Biochemist: This site on a NUDIX domain-containing protein from Stackebrandtia mixes greasy side chains with charged ones and exposed loop backbone. How does a nanobody cover the first without stranding the polar groups?

The target is: MTNTGLIKHATASAYIFHHDRQHGWRTGLIEHPLLGRWMQAGGHVESDENPEEAALREVAEETGLTGFRRWDPNPSLRVATDDPVVALPCWIMEHRIERDNHLDRPHIHIDHKYVVISDDDSPVTEPAHPFRWWNRTEIEALSTFEDVRQNLLLLFDLLTSHDPTISEKV

The starting nanobody is: QVQLVESGGGLVQAGGSLRLSCAASRSVIGIGSIGWYRQAPGKQRELVADITTDGTTNYADSVKGRFTIARDNAKNTAYLQMNSLKPEDTAVYYCNAAADGPYDGSLWGQGTQVTVSS

Modelled complex:
Amino acid sequence: MTNTGLIKHATASAYIFHHDRQHGWRTGLIEHPLLGRWMQAGGHVESDENPEEAALREVAEETGLTGFRRWDPNPSLRVATDDPVVALPCWIMEHRIERDNHLDRPHIHIDHKYVVISDDDSPVTEPAHPFRWWNRTEIEALSTFEDVRQNLLLLFDLLTSHDPTISEKV
Amino acid sequence: QVQLVESGGGLVQAGGSLRLSCAASRSVIGIGSIGWYRQAPGKQRELVADITTDGTTNYADSVKGRFTIARDNAKNTAYLQMNSLKPEDTAVYYCNAAADGPYDGSLWGQGTQVTVSS
Repeated sequence: MTNTGLIKHATASAYIFHHDRQHGWRTGLIEHPLLGRWMQAGGHVESDENPEEAALREVAEETGLTGFRRWDPNPSLRVATDDPVVALPCWIMEHRIERDNHLDRPHIHIDHKYVVISDDDSPVTEPAHPFRWWNRTEIEALSTFEDVRQNLLLLFDLLTSHDPTISEKV
Repeated sequence: QVQLVESGGGLVQAGGSLRLSCAASRSVIGIGSIGWYRQAPGKQRELVADITTDGTTNYADSVKGRFTIARDNAKNTAYLQMNSLKPEDTAVYYCNAAADGPYDGSLWGQGTQVTVSS
């Protein structure tokens, strides 16, 4: 099947990390209710939000976490403007979707991927999906999507080499 | 890992009724939508009905008023009640469950045959 001519929807997702002295770095993942695979929180960008807003909303809704901040390892340009500047995703990918609850035919998600660091590991509200923390070693054998695994391993290595205190609060 | 198993198909005379079931091997709470599709020989698979988490239903024009979709989360099952069946309803009926998210998050059952004799 080809992706030529398929409708594209904006989606946003976030890889969630937490650091404490006992466990070091861990990532927070939701379990897909159908596939039994663990993945980052995310969903569609709604008509009244930008991708950054969607990613942060989906984290709060799906995991119940409330105290988190964006983290971006990429260099950024500083632009002079009077309009609000939206944070760039760390990267953007396209995913082919055969069907979801928004469109019942093949289409593309343009997924805007963010990284967030959570202040603690305890949800304040009930997560919409099963939610768990995983360390780097556990990711290697986790039932997940292969790009999610590779992205998480990369992010663990970047966070280990960076000072987590340089992240900006959102 | 979740599996969907359709049942309730079979042979029925025109004007008759069938109830299809789609049983999930795990809880269906949190599934964004459940839909029924059908595929007749030589035709493309088409949506028959779906039902979202909030209970909104959608039906193909060809089945409106005759088919009803419902979900029973306590039994991990979705149903398609098919009344006033016509020969043109003959097809393999497939259940599909879809969830939200950035990745393809849907599963198909293996299908159940419905044959409507004239």

Structural biologist: It starts with CDR3 reaching toward the target's strands, while CDR1 and framework residues meet the loops. Numbering is sequential along each chain, not an antibody scheme. Every structure and binding effect here is predicted, with nothing measured.

Biochemist: Binder Pro102, in CDR3, packs against target Met39, Gly42 and Asp111, and its backbone hydrogen-bonds to His109. Does the model say P102I helps, hurts or is neutral?

Structural biologist: It helps greatly, and becomes the baseline. Isoleucine keeps the target's Gly42, Asp111 and His109, while CDR1 gains contacts with target His32, Pro33 and His129. Releasing proline's backbone constraint may seat the loop better, though the local contacts hardly explain so large a gain.

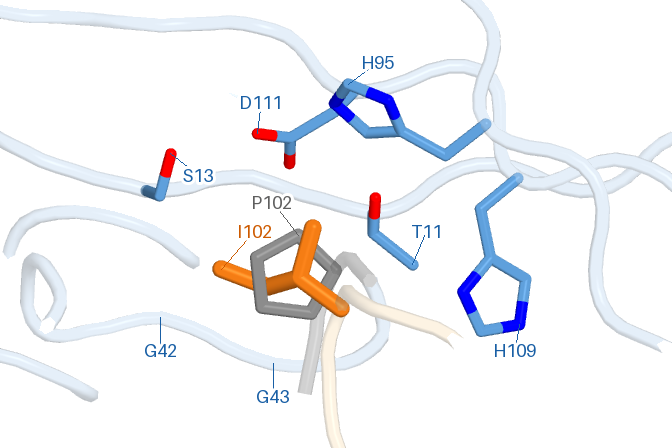
P102I, with the old side chain gray, the new one orange and target residues blue, including Gly42, His109 and Asp111. Only one of the repeated predictions is pictured each time, with dashes for its possible hydrogen bonds; the text follows the consensus of the predictions, so the two can differ.

Biochemist: Binder Gly32, in CDR1, grazes target Asn101, and binder Asp104, in CDR3, packs against target Ile97 and Glu98. Suppose I claim G32L+D104Q binds better than the baseline.

Structural biologist: The prediction disagrees; it binds worse. The leucine reaches target Leu34 and the glutamine bonds to the backbone of target Glu98 and Arg99, but CDR1's recent gains disappear. Neither edit can be blamed alone.

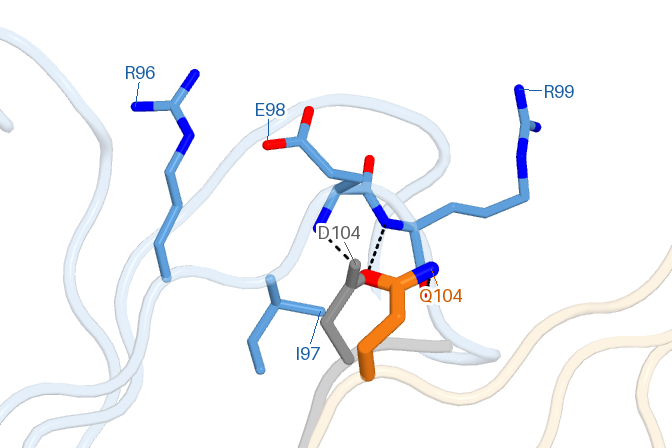
D104Q beside target Ile97, Glu98 and Arg99.

Biochemist: Binder Ile34, in CDR1, brushes target Arg99, and binder Ala99, in CDR3, rests on target Leu35. Where does I34Q+A99S land in the predictions?

Structural biologist: Below the baseline. The glutamine finds no lasting partner, while the serine touches target Leu34 and makes a backbone bond with Asn101. Both edits replace nonpolar groups with polar ones, and either might unsettle the loops.

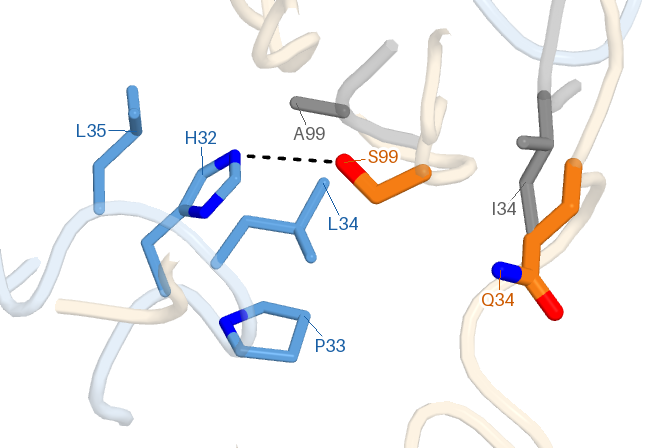
I34Q+A99S, with target His32, Pro33, Leu34 and Leu35.

Biochemist: Binder Gly30, in CDR1, makes a backbone hydrogen bond with target His32. How does the model rank G30Q?

Structural biologist: Below the baseline. Glutamine holds no steady contact, and its neighbors let go of target Pro33 and His129. Perhaps this loop shape depends on glycine's flexibility.

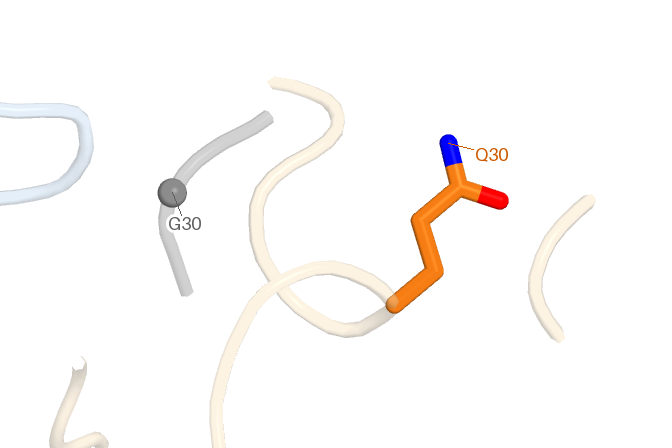
G30Q, with the old binder laid onto the new pose and no target residue close enough to draw.

Biochemist: Binder Tyr103, in CDR3, packs against target Met39, His95, Phe145, Asp147 and Val148, and hydrogen-bonds to Gln40, Lys113 and Asp147. Should Y103T be avoided?

Structural biologist: Yes, predicted binding drops sharply. The model cannot place the nanobody with confidence, so there are no new contacts to read. Threonine has a hydroxyl too, but is probably too short to fill the pocket or reach its polar groups.

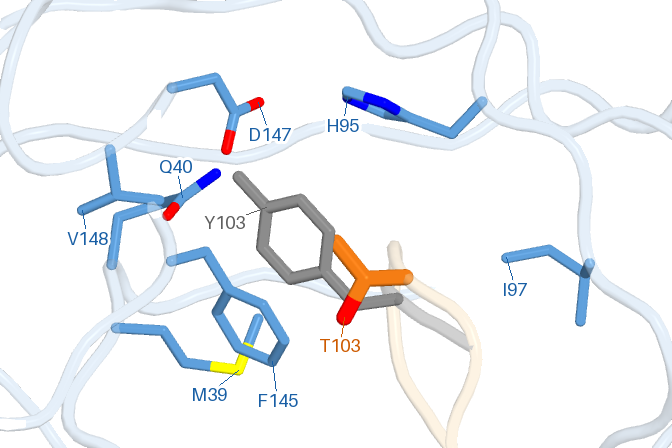
Y103T, with target Met39, His95, Phe145 and Asp147.

Biochemist: Binder Ala98, in CDR3, sits against target Arg99 and Asp100. How would you rate A98S?

Structural biologist: It hurts predicted binding. Serine only skims target Leu34, Asp100 and Asn101, and the two chains' Asp100 residues end up close together. A plain methyl seems to fit this spot better than a hydroxyl that needs a partner.

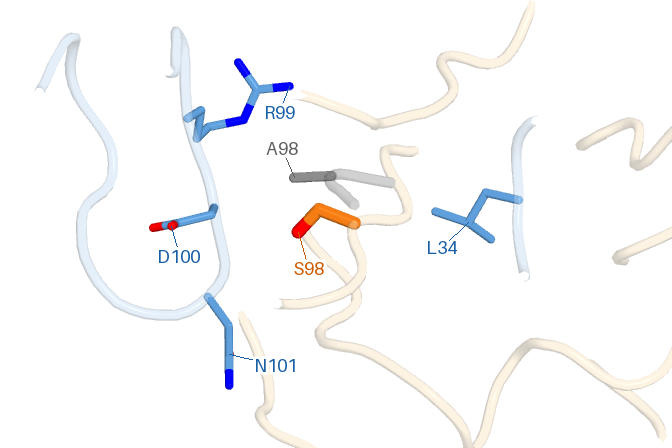
A98S near target Leu34, Arg99, Asp100 and Asn101.

Biochemist: Binder Ser33, in CDR1, hydrogen-bonds to target Arg99 and the backbone of target Asp100. My claim is that S33R binds better. Do you agree?

Structural biologist: Yes, it is predicted to bind better and becomes the baseline. Arginine lies along target Asp100, Asn101 and Asp104, bonding to the backbone of the first two. Its reach and hydrogen-bond donors apparently outweigh the nearby positive charge of target Arg99. CDR1 also gives up target His32 and His129, so those contacts look dispensable.

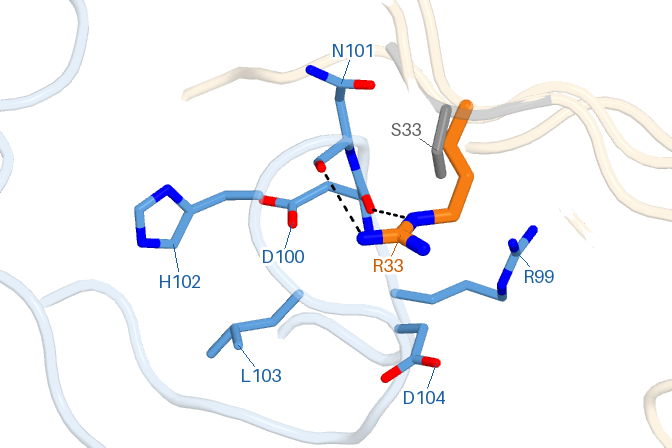
S33R beside the target loop from Arg99 to Asp104.

Biochemist: Binder Thr52, in CDR2, only brushes target Asn101, as binder Ser106, in CDR3, does target Leu35. Where does T52I+S106T fall?

Structural biologist: On par in predicted binding, so the baseline stays. The isoleucine remains at the margin, and the threonine packs against target Arg99. Both positions seem peripheral, although opposing effects could cancel.

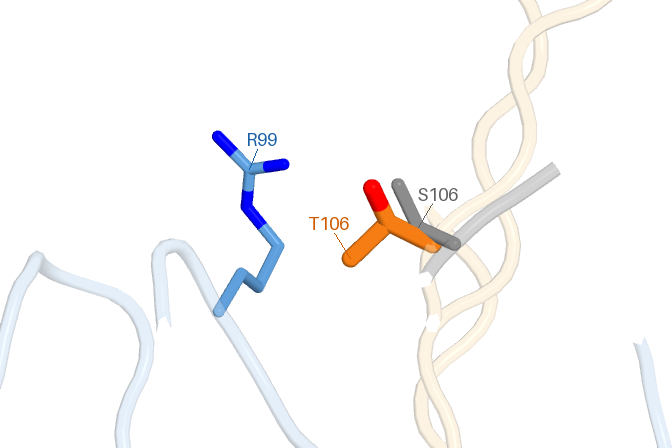
S106T beside target Arg99.

Biochemist: Binder Arg33 has that hold on target Asp100, Asn101 and Asp104. How should R33K be ranked?

Structural biologist: Below the baseline in predicted binding. Lysine still touches target Asn101 and sits near Arg99, but loses the side-chain bonds to the loop's backbone. Charge alone is evidently insufficient; arginine's broad, flat guanidinium probably matters.

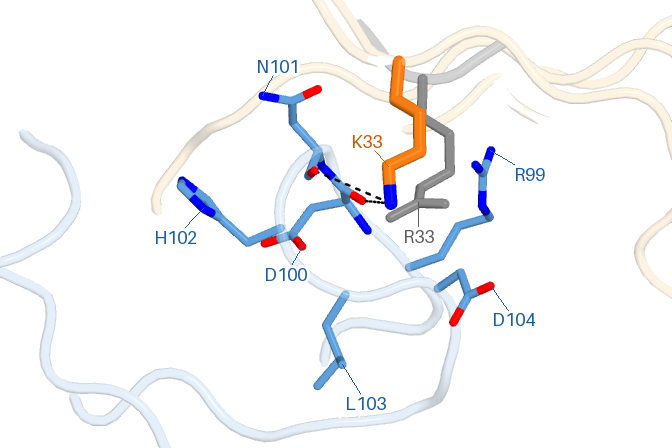
R33K with target Arg99, Asp100, Asn101 and Asp104.

Biochemist: With binder Arg33 on that loop and binder Tyr103 in its pocket around target Met39 and Asp147, is R33P+Y103N something to avoid?

Structural biologist: Yes, expected binding falls. Proline packs along target Arg99 to Asn101 but has no side-chain donors. Asparagine keeps target Met39, Phe145 and a bond to Asp147, while losing His95, Val148, Gln40 and Lys113. Either edit could account for the decline.

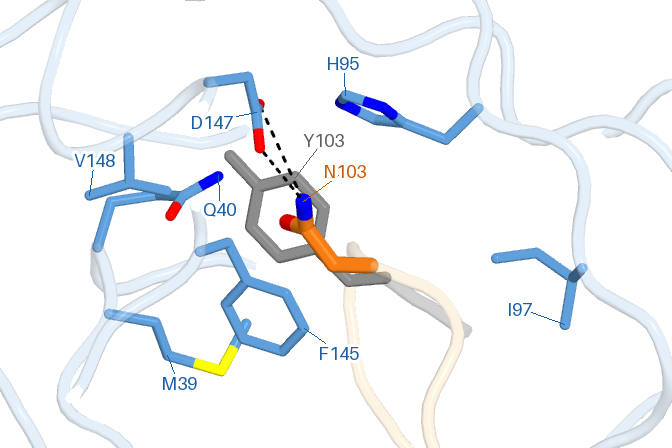
Y103N among target Met39, Phe145 and Asp147.

Biochemist: Binder Tyr103 supplies both ring packing and hydrogen bonds in that pocket. Is Y103W helpful, harmful or neutral?

Structural biologist: Harmful, by the prediction. Tryptophan packs against the same target residues but makes none of the bonds to Gln40, Lys113 or Asp147. That suggests filling the pocket is only part of the job, and its polar groups need a partner.

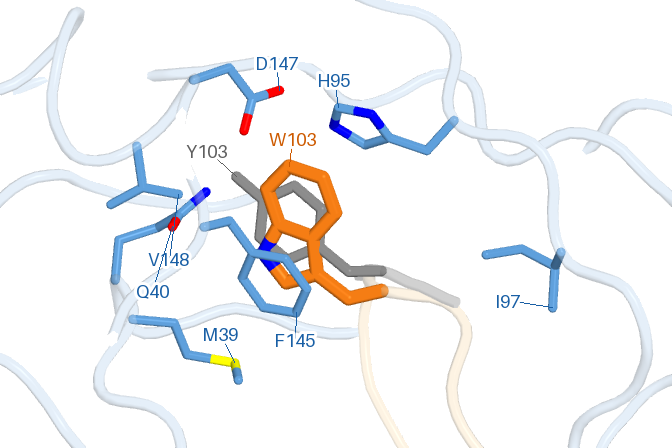
Y103W among target Met39, His95, Phe145, Asp147 and Val148.

Biochemist: In the baseline, binder Ile102 touches target Ser13, Met39, Gly42 and Asp111, with its backbone bonded to His109. Would you agree that I102Y binds better?

Structural biologist: No, it is predicted to bind far worse. Tyrosine adds packing on target Thr11 and hydrogen bonds to Gln40, yet binder Tyr103 loses its bond to target Lys113. The ring may crowd the space and disturb its neighbor. More contacts need not mean a better fit.

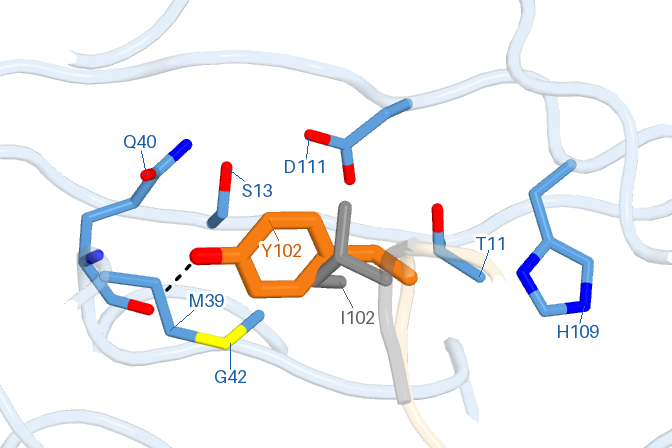
I102Y with target Thr11, Ser13, Gln40 and Asp111.

Biochemist: Back at binder Tyr103, with its ring on target Met39, His95 and Phe145 and its hydroxyl bonding to Asp147, where does Y103R land?

Structural biologist: About level in predicted binding, and tyrosine stays. Arginine packs against target Met39, His95 and Phe145 and forms a salt bridge with Asp147. So an aromatic ring appears optional, provided a long side chain both fills the pocket and engages that aspartate.

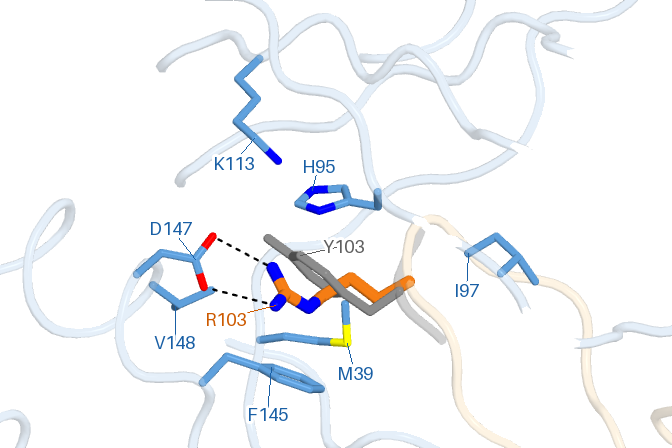
Y103R with target Met39, His95, Phe145 and Asp147.

Biochemist: Binder Asp100, in CDR3, bonds to the backbone of target Asn101 and His102, but sits near the like charge of target Asp100. How does D100H rank?

Structural biologist: Below the baseline in the model. Histidine removes the charge conflict but merely grazes target Asn101. The carboxylate's backbone bonds are probably worth more than the repulsion costs.

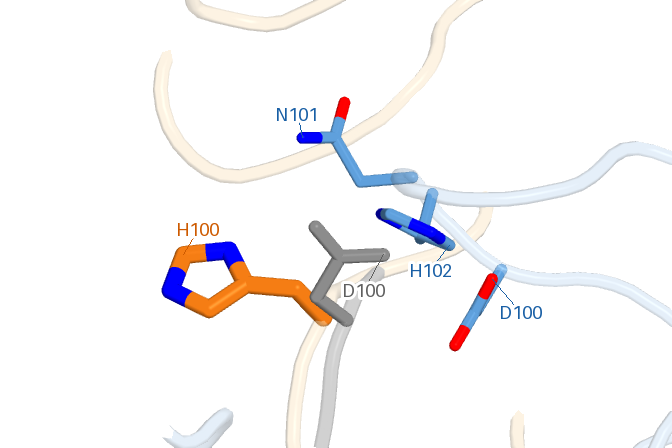
D100H beside target Asp100, Asn101 and His102.

Biochemist: Binder Thr52 is still at the edge of target Asn101, and binder Tyr103 still spans target Met39 to Asp147. Should we steer clear of T52Q+Y103L?

Structural biologist: Yes, predicted binding falls steeply. The pose shifts, and leucine ends up against target Thr11, Gly42 and Gly43, while glutamine stays marginal. I suspect the leucine, which offers target Asp147 nothing polar, but this variant does not isolate it.

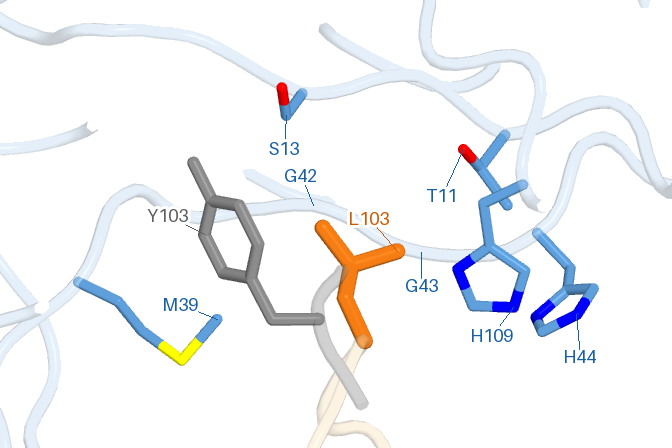
Y103L near target Thr11, Gly42 and Gly43, with the old binder laid onto the new pose.

Biochemist: In CDR1, binder Gly32 grazes target Asn101 and binder Gly35 has no stable contact. How do you rate G32V+G35Y?

Structural biologist: It helps predicted binding and is carried forward. Valine packs on target Leu34. Tyrosine lies against target Arg99 and Asp104 and bonds to the backbone of target Asp100 and Leu103, while binder Arg33 gives up some of its bonds. Both plausibly fill empty space, but their shares are unknown. Leucine at binder position 32 also reached target Leu34 in a variant that lost, so that contact guarantees nothing.

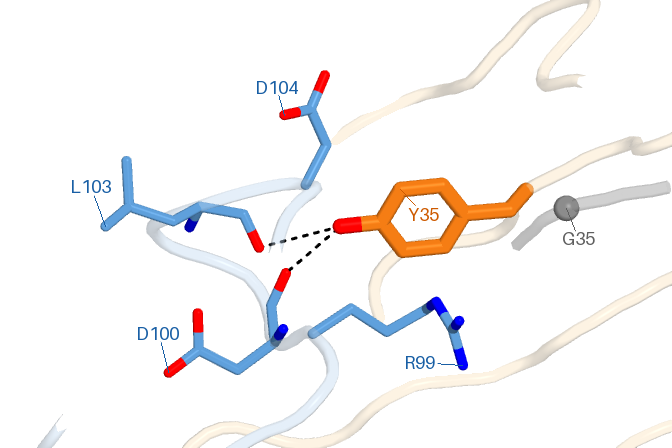
G35Y with target Arg99, Asp100, Leu103 and Asp104.

Biochemist: Which design comes out best overall?

Structural biologist: The one carrying G32V+S33R+G35Y+P102I. It is predicted to bind far better than the start, with a confidently modelled interface.

Its sequence is: QVQLVESGGGLVQAGGSLRLSCAASRSVIGIVRIYWYRQAPGKQRELVADITTDGTTNYADSVKGRFTIARDNAKNTAYLQMNSLKPEDTAVYYCNAAADGIYDGSLWGQGTQVTVSS

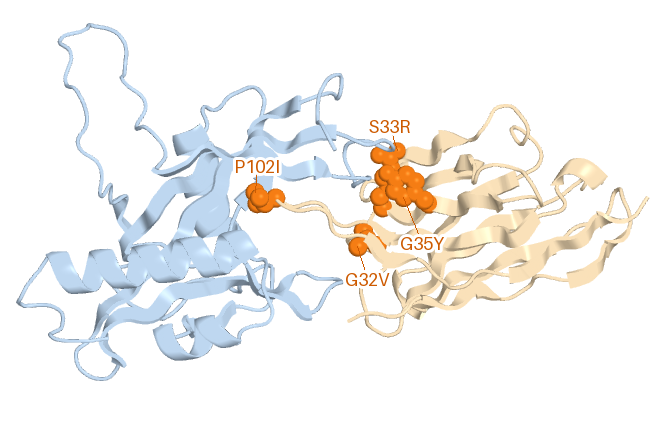
The final complex, with the target pale blue, the binder pale orange and side chains that differ from the start as orange spheres.

Biochemist: So what does this target want from a binder?

Structural biologist: In CDR3, the predictions favor a long side chain with a polar tip at binder position 103, tyrosine or arginine, packing on target Met39, His95 and Phe145 and engaging Asp147. Next door at 102 they favor isoleucine, nonpolar and moderate in size, with its backbone bonded to target His109.

Along the target loop from Arg99 to Asp104, they favor side chains that hydrogen-bond to exposed backbone: the binder's Arg33, Asp100 and Tyr35, the last seen only together with Val32. Target Leu34 and Leu35 are covered by nonpolar binder residues, including Val32, Ala99 and Leu107.

The predictions argue against short or purely greasy residues at binder position 103, tryptophan there, or a bulky ring at 102. They also disfavor replacing the binder's Gly30 with glutamine, Ala98 with serine or Arg33 with lysine, and removing a like charge at the cost of its hydrogen bonds.